A binder for this site on the YybH family protein from Edaphobacter aggregans has to satisfy two kinds of chemistry at once. Aromatic and aliphatic side chains offer a surface to bury, while nearby carboxylates, amides and backbone groups need partners to replace the water they lose. All structures and effects described here are computed, and none has been confirmed by experiment.

Target sequence: MHAKLPEEVDSLFFEAMNQGDIDAAVAFHEPTARWLQQSGKIISGLPDIRTELLGFLALKPKFTAEITALASGDENVALTRSTWSLMGTDANGQPVTMGAKSTEVVRRQSDGTWLFAIIAPGAD

Starting binder: NPMLKYLRSLYKQLKNYDGKGGLSLWMQFKSAYKQFSSEMSDEAKKLYKKFLKKMKKALGKGKLTKKNVKKLLKKFKKVLKKAEKDQKAKEKQ

Backbone model:
């Protein structure tokens, strides 16, 4: 599945995570994508992004999300926001819940599809 | 007690942390505080906040080592001990 609209990057990404499809989830990121974490850590490049996503997938997560897209003056760039929640199970069988707001910059590619360029998880 | 089960599971996860997916683990500890802080004494909340600050700093440095995990485990064990003591006191009332 390919995103045809900015907000579809978020929705298809969460769908891939809910299916446990790490390759699809990573594929919604540009090769140069960056995660800006609240700690000040910047994660660059697909291998490190994949490692962080695997940490979430270890919870066998069920994400739900409400997503908005905010237009920019450049038709090839948009900001998306997701208010998401996760229900899952940790390695010890304990049910877990969490939720956050994330903000993303998404960019239109030369083929017209959209990908994450910058991700700020929990940047509300 | 559901809070204690949750916190003990987080302690085991931190003890077994392999250096991968630190954001997920950090968010689990942070979310647990949001979920359970109203059930904690003021002292337990202070200890938990100190733990969260220390863990955030360790993650911001870009890695966790066996030495850093050991220090974090000691700090979270103080949280667990206080929460367990508080729960025992409530059960005697």
């Amino acid at each position: 599945m390919h995103a045809k609209l900015p907000e579809e990057v978020d929705s298809l990404f969460f769908e891939a995570m809910n299916q446990g499809d790490i390759d699809a989830a990573v594929a919604f990121h540009e090769p140069t994508a960056r995660w800006l974490q609240q700690s000040g850590k910047i994660i660059s490049g697909l291998p490190d992004i994949r490692t962080e996503l695997l940490g979430f997938l270890a919870l066998k997560p069920k994400f739900t999300a409400e997503i908005t897209a905010l237009a920019s003056g450049d038709e090839n760039v948009a900001l998306t926001r997701s208010t998401w929640s996760l229900m899952g199970t940790d390695a010890n069988g304990q049910p877990v819940t969490m939720g956050a707001k994330s903000t993303e910059v998404v960019r239109r590619q030369s083929d017209g599809t959209w990908l994450f360029a910058i991700i700020a998880p929990g940047a509300d | 007690n559901p809070m204690l089960k949750y916190l003990r599971s987080l302690y085991k996860q931190l003890k077994n942390y392999d250096g991968k997916g630190g954001l997920s683990l950090w968010m689990q500890f942070k979310s647990a505080y949001k979920q359970f802080s109203s059930e904690m004494s003021d002292e337990a909340k202070k200890l938990y906040k100190k733990f969260l600050k220390k863990m955030k700093k360790a993650l911001g440095k870009g890695k966790l080592t066996k030495k850093n995990v050991k220090k974090l485990l000691k700090k979270f064990k103080k949280v667990l001990k206080k929460a367990e003591k508080d729960q025992k006191a409530k059960e005697k009332q």

The helical binder presents its first helix to the target's Asp90, Asn92 and Val96. Its second helix lies across the target's Trp35, Phe56, Trp84 and Met98, and its third reaches the loop bearing Gln38 and Ser39. Each trial mutates the reference, meaning the best design so far, and is judged against it.

## Trial 1: positions 21, 23 and 31

The binder receives aspartate in place of both Gly21 and Leu23, and isoleucine in place of Ser31. Gly21 grazes the target near Glu52, Leu23 rests against the target's Trp35, Gln37, Phe56 and Pro121, and Ser31 lies on its Met98 and hydrogen-bonds to its Thr97 backbone.

Predicted affinity decreases sharply, and no reliable binding arrangement emerges. Burying a carboxylate among aromatic rings, bringing acid near Glu52 and crowding Met98 are all plausible causes. The starting design remains the reference.

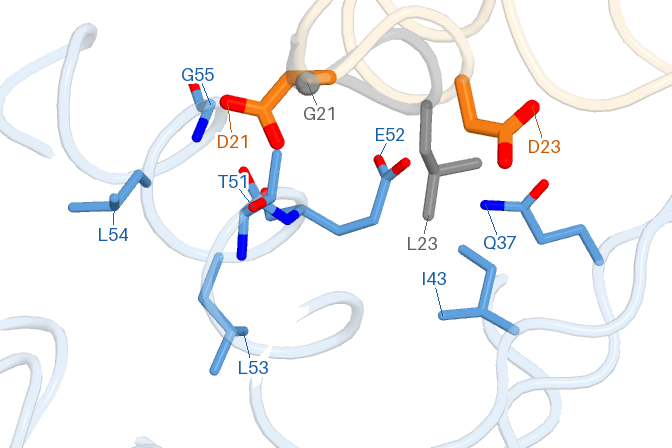
Aspartates in place of Gly21 and Leu23, overlaid on the earlier pose near target Gln37, Glu52 and Gly55, with old side chains gray, new ones orange and target residues blue. Only one of the repeated predictions is pictured each time, with dashes for its possible hydrogen bonds; the description keeps to bonds found in a majority of the models.

## Trial 2: position 6

The first helix takes arginine in place of Tyr6, which leans on the target's Val96 and hydrogen-bonds to its Thr97 backbone.

The mutation is predicted to be strongly beneficial, and the variant becomes the reference. Arg6 keeps the Val96 contact without the hydrogen bond, while the binder's Met27 now reaches target Met98. A positive charge near the target's Asp90 may help, but the contacts do not clearly explain so large a gain.

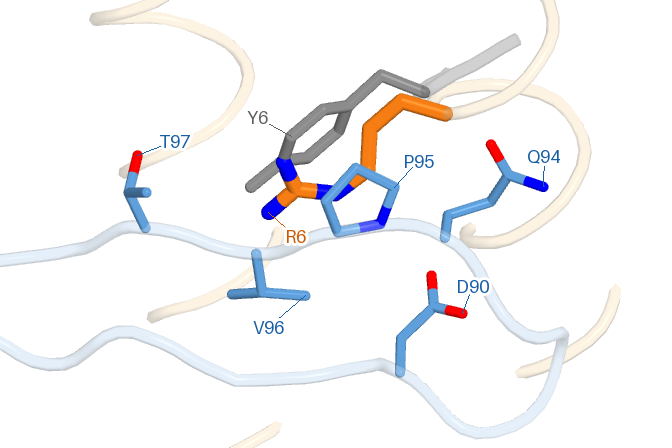
Arginine in place of Tyr6, with target Asp90, Val96 and Thr97.

## Trial 3: positions 9, 27 and 28

This variant has leucine in place of Ser9, serine in place of Met27 and histidine in place of Gln28. Ser9 hydrogen-bonds to the target's Asp90 and Asn92, Met27 nestles against its Phe56, Trp84 and Met98, and Gln28 only skims the surface.

The combination is predicted to be severely deleterious and yields no dependable pose. Leucine's side chain cannot hydrogen-bond, and serine is probably too small and polar to replace methionine, though the blame cannot be divided.

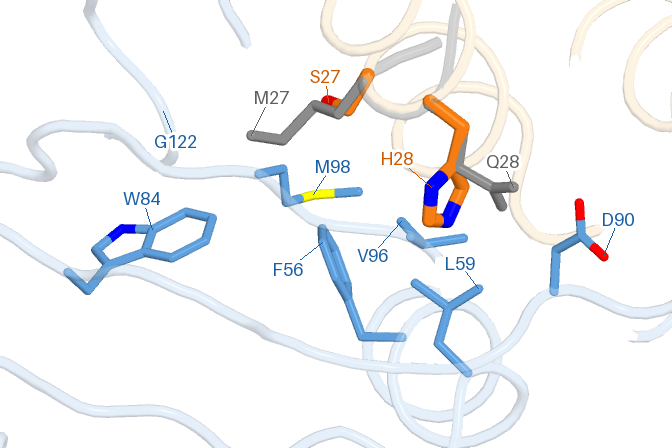
Histidine in place of Gln28 and serine in place of Met27, overlaid on the earlier pose beside target Phe56, Trp84 and Met98.

## Trial 4: position 30

The second helix carries asparagine in place of Lys30, a hydrogen-bond partner of the target's Gln38.

Predicted affinity is essentially unchanged, and the reference stands. Asn30 makes no persistent contact, suggesting that the lysine's bond is worth little more than a bond to water.

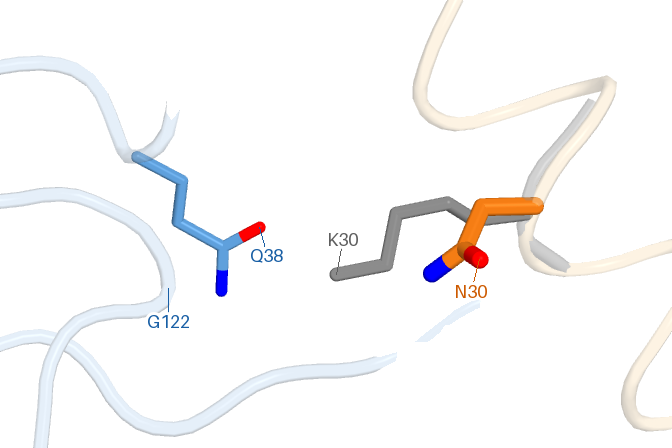
Asparagine in place of Lys30, near target Gln38.

## Trial 5: position 23

Here the binder has phenylalanine in place of Leu23, which touches the target's Trp35, Gln37 and Phe56 and bonds through its backbone to Glu52.

The exchange is predicted to be neutral and is not retained. Phe23 meets the target's Gln37, Phe56 and Pro121 but gives up Trp35 and the Glu52 bond. One hydrophobic shape apparently serves about as well as the other.

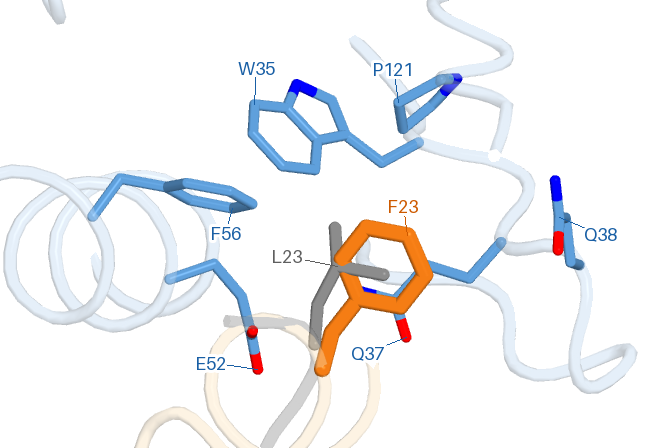
Phenylalanine in place of Leu23, among target Trp35, Gln37, Phe56 and Pro121.

## Trial 6: position 56

The third helix receives serine in place of Lys56, which lies against the target's Ser39.

Predicted affinity decreases, so lysine stays. Ser56 hardly reaches the loop, and the loss of length, positive charge or both is the likely cost.

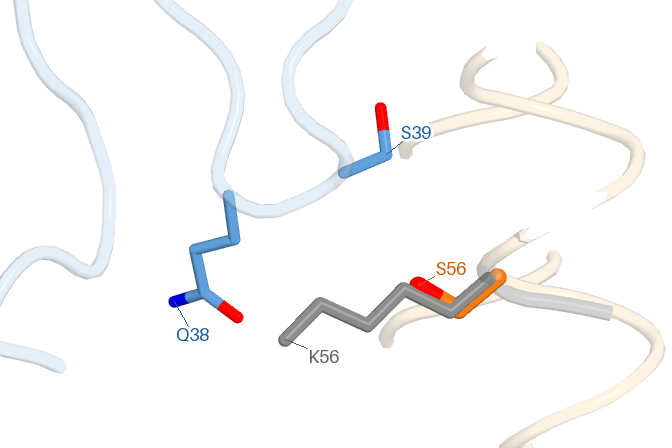
Serine in place of Lys56, facing target Gln38 and Ser39.

## Trial 7: positions 13, 24 and 28

The mutations are lysine in place of Gln13, leucine in place of Ser24 and methionine in place of Gln28. Gln13 hydrogen-bonds to the target's Asp90. Ser24 sits against the target's Gly55 and Phe56, bonding to the glycine backbone, while Gln28 makes only glancing contact.

Together they cause a large decrease in predicted affinity. Leu24 and Met28 both gain packing on target Met98, but the Gly55 bond disappears, Lys13 finds no steady partner, and the binder's Ser9 loses its bonds to Asp90 and to the Asn92 backbone. The added nonpolar contact seems a poor trade for these polar links.

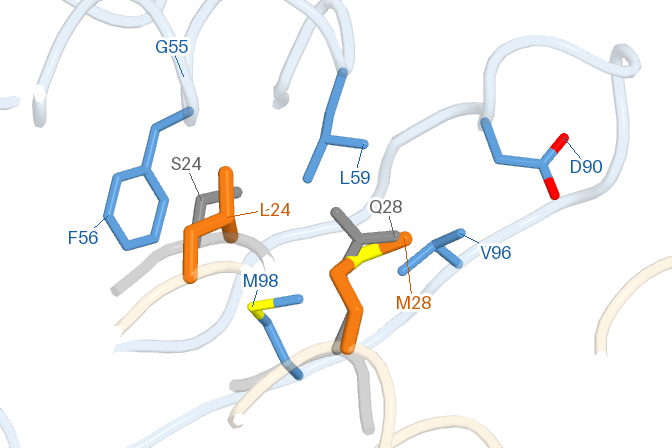
Leucine in place of Ser24 and methionine in place of Gln28, with target Gly55, Phe56, Leu59 and Met98.

## Trial 8: positions 13, 28 and 59

The binder takes serine in place of Gln13, valine in place of Gln28 and alanine in place of its own Leu59. Gln13 engages the target's Asp90 and Ala91, whereas the other two merely brush the target.

This set is predicted to be deleterious. Ser13 bonds to target Asn92 instead of Asp90, Val28 settles against the target's Leu59, and Ala59 stays marginal. Losing the Asp90 bond may be responsible, although no mutation is isolated.

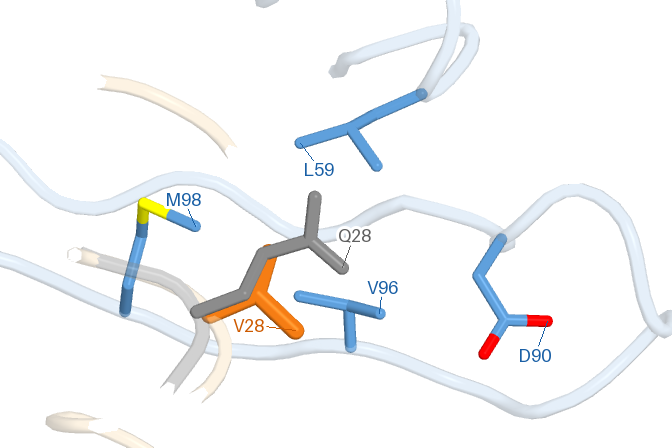
Valine in place of Gln28, near target Leu59, Val96 and Met98.

## Trial 9: position 12

The first helix carries methionine in place of Lys12, which lightly touches the target's Asn92.

The predicted effect is neutral, and lysine is kept. Met12 is just as peripheral, so charge here seems to matter little.

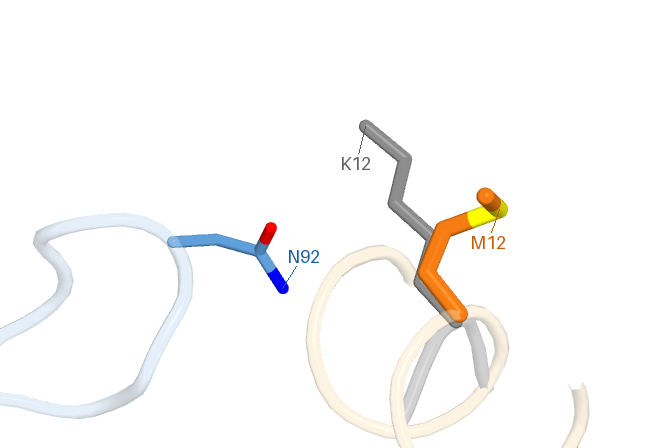
Methionine in place of Lys12, beside target Asn92.

## Trial 10: positions 13, 21 and 35

This trial combines asparagine in place of Gln13, alanine in place of Gly21 and asparagine in place of Gln35. Gln13 bonds to the target's Asp90, Gly21 grazes its Thr51 and Glu52, and Gln35 scarcely meets its Thr97.

Predicted affinity increases, and all three mutations pass into the new reference. Asn13 hydrogen-bonds to both Asp90 and Asn92, Asn35 bonds to the side chain and backbone of Thr97, and Ala21 remains at the fringe. The shorter amides appear better placed for their partners, but the credit belongs to the set.

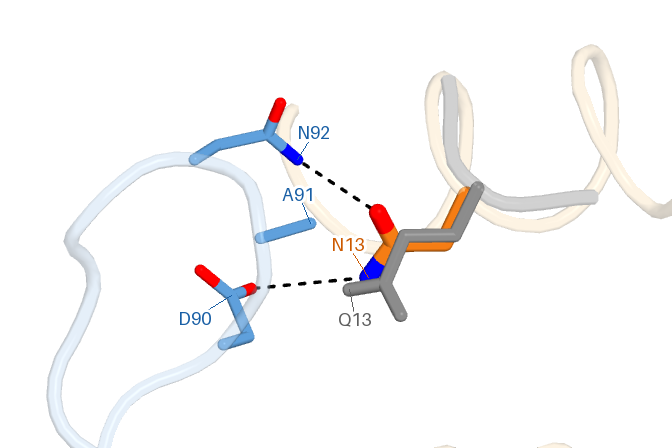
Asparagine in place of Gln13, with target Asp90, Ala91 and Asn92.

## Trial 11: positions 13, 21 and 60

The variant has glutamate in place of Asn13, glycine in place of Ala21 and glutamate in place of Gly60. Asn13 links the target's Asp90 and Asn92. Ala21 skims the target near Glu52, as Gly60 does near Ser39 and Lys41.

A steep decrease in predicted affinity follows. Glu13 bonds to the target's Ala91 backbone but brings its negative charge close to Asp90, making repulsion a likely contributor. Glu60 presses on Ser39, and the binder's Lys56 loses touch with target Gln38, which may add to the cost.

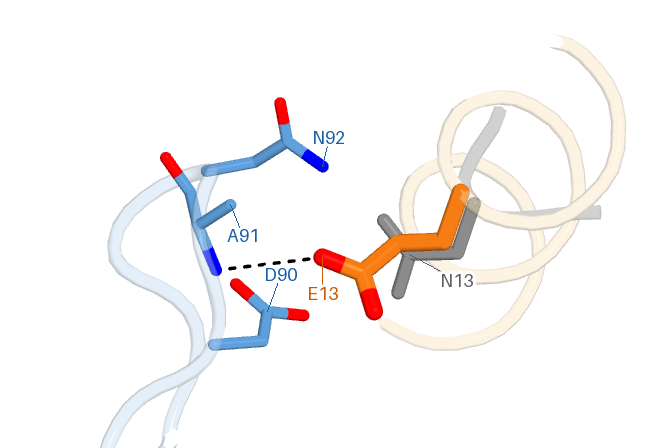
Glutamate in place of Asn13, with target Asp90, Ala91 and Asn92.

## Trial 12: position 5

The binder receives arginine in place of Lys5, which makes faint contact with the target's Gln94.

Predicted affinity holds steady, as does the reference. Arg5 lies more fully against Gln94, but this contact at the rim seems to add little.

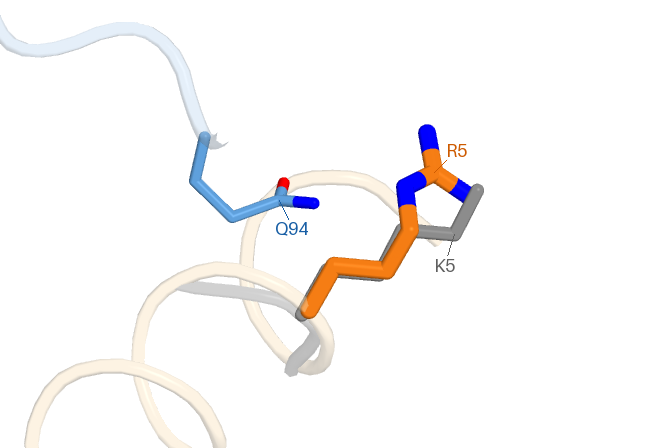
Arginine in place of Lys5, beside target Gln94.

## Trial 13: position 26

The second helix takes phenylalanine in place of Trp26, which just reaches the target's Gln38.

This mutation is predicted to be neutral and is left behind. Phe26 touches Gln38 equally lightly, so the larger ring appears unnecessary for the interface.

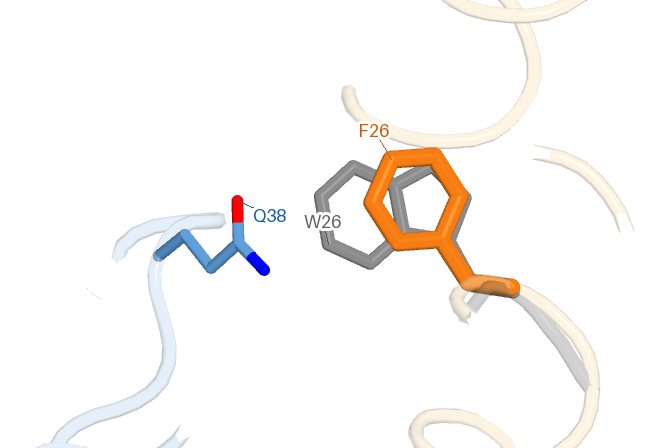
Phenylalanine in place of Trp26, near target Gln38.

## Trial 14: position 6

The binder returns to tyrosine in place of Arg6, which in the current reference forms a salt bridge with the target's Asp90.

The reversal is predicted to be neutral, and arginine stays. Tyr6 recovers its packing on Val96 and its bond to the Thr97 backbone, perhaps offsetting the lost bridge. Arginine's earlier advantage thus seems to depend on the surrounding sequence, possibly because Asn13 and Asn35 now secure the same region.

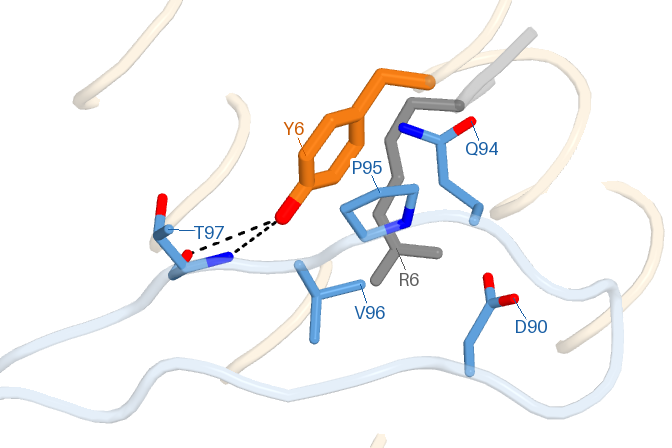
Tyrosine in place of Arg6, with target Asp90, Val96 and Thr97.

## Trial 15: position 23

The current reference is given phenylalanine in place of Leu23, which contacts the target's Trp35, Gln37, Glu52, Phe56 and Pro121.

Once more, predicted affinity is about level, and leucine is kept. Phe23 retains Gln37, Phe56 and Pro121, while the binder's Ser24 loses its Gly55 bond and Met27 parts from Phe56. The ring seems to fit at some expense to its neighbors.

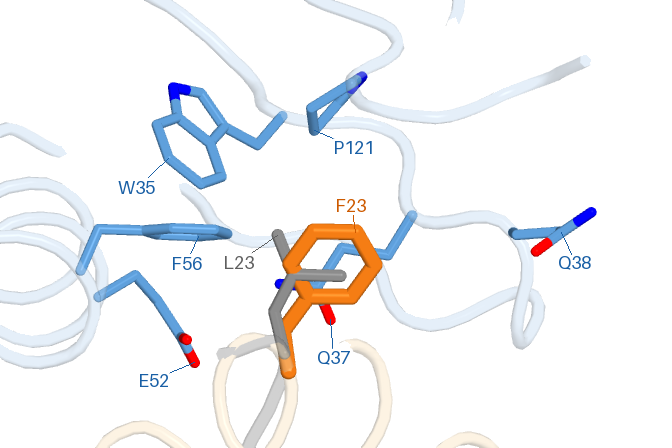
Phenylalanine in place of Leu23, with target Trp35, Gln37, Phe56 and Pro121.

## Trial 16: position 31

The sole mutation is leucine in place of Ser31, which sits against the target's Met98.

It is predicted to be highly deleterious, leaving no credible binding pose. The helix probably passes too close to the target to admit a bulky side chain, which would also fit the result with isoleucine in the first trial.

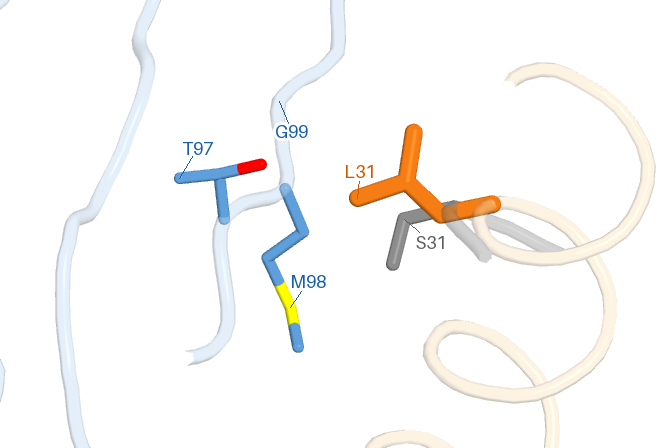
Leucine in place of Ser31, against target Thr97, Met98 and Gly99.

## Trial 17: position 60

The third helix carries tyrosine in place of Gly60, which has minimal contact with the target's Ser39 and Lys41.

Predicted affinity decreases. Tyr60 lies on the target's Ser39 and Gly40, but the binder's Lys56 again loses Gln38, as in the variant with glutamate here. Added bulk may hold the helix away from the loop.

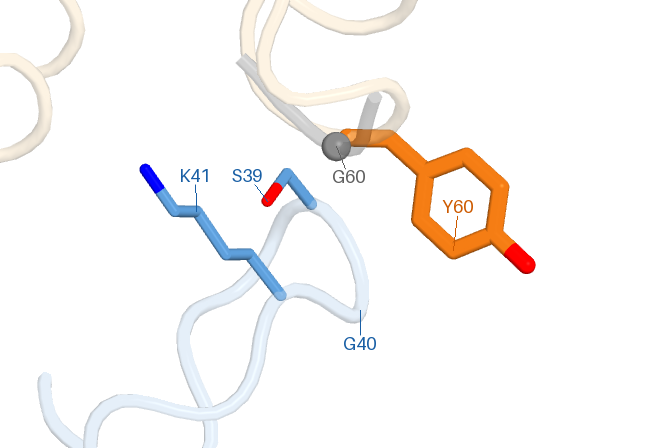
Tyrosine in place of Gly60, facing target Ser39, Gly40 and Lys41.

## Trial 18: position 56

The binder has arginine in place of Lys56, which rests on the target's Gln38 and Ser39.

The predicted effect is neutral, leaving the reference intact. Arg56 keeps the Ser39 contact and hydrogen-bonds to the Gln38 backbone. Unlike serine, either long, basic side chain appears able to span the gap.

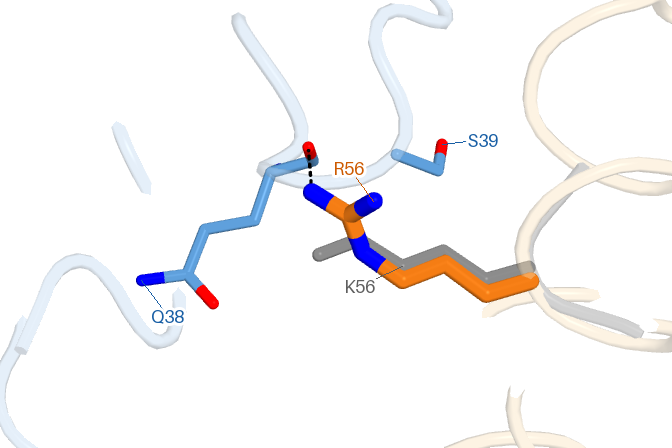
Arginine in place of Lys56, with target Gln38 and Ser39.

## What the target asks of a binder

The best design comes from trial 10 and carries Arg6, Asn13, Ala21 and Asn35. Its interface is modelled with confidence, and its predicted affinity is far above that of the start.

Final binder: NPMLKRLRSLYKNLKNYDGKAGLSLWMQFKSAYKNFSSEMSDEAKKLYKKFLKKMKKALGKGKLTKKNVKKLLKKFKKVLKKAEKDQKAKEKQ

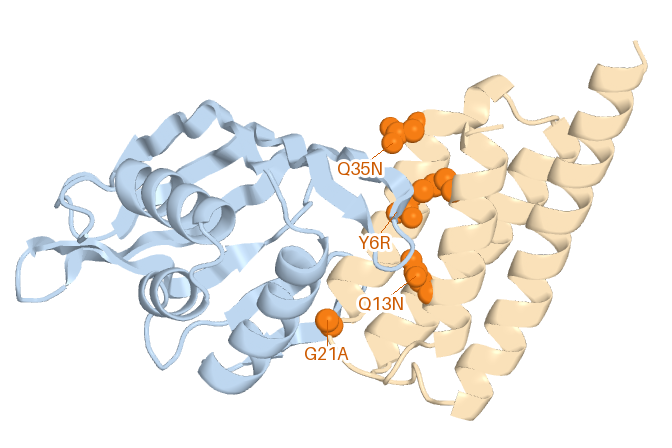
The final complex, with the target pale blue, the binder pale orange and side chains that differ from the start as orange spheres.

The predictions favor hydrophobic side chains against the target's aromatic patch: leucine or phenylalanine at binder position 23, with Met27 alongside. Around the target's Asp90 and Asn92 they favor compact, uncharged hydrogen-bonding groups, Ser9 and Asn13, with Ser24 and Asn35 anchoring to target Gly55 and Thr97. Apart from position 23, these preferences rest on combined mutations. Arginine suits position 6, although tyrosine matches it in the final setting, and position 56 prefers a long, basic residue. Binder positions 5, 12, 26 and 30 tolerate the replacements tried.

The predictions argue against bulk at binder positions 31 and 60 and, less directly, against acids near the target's Asp90 or aromatic patch. They also discourage trading well-placed hydrogen bonds for extra nonpolar contact.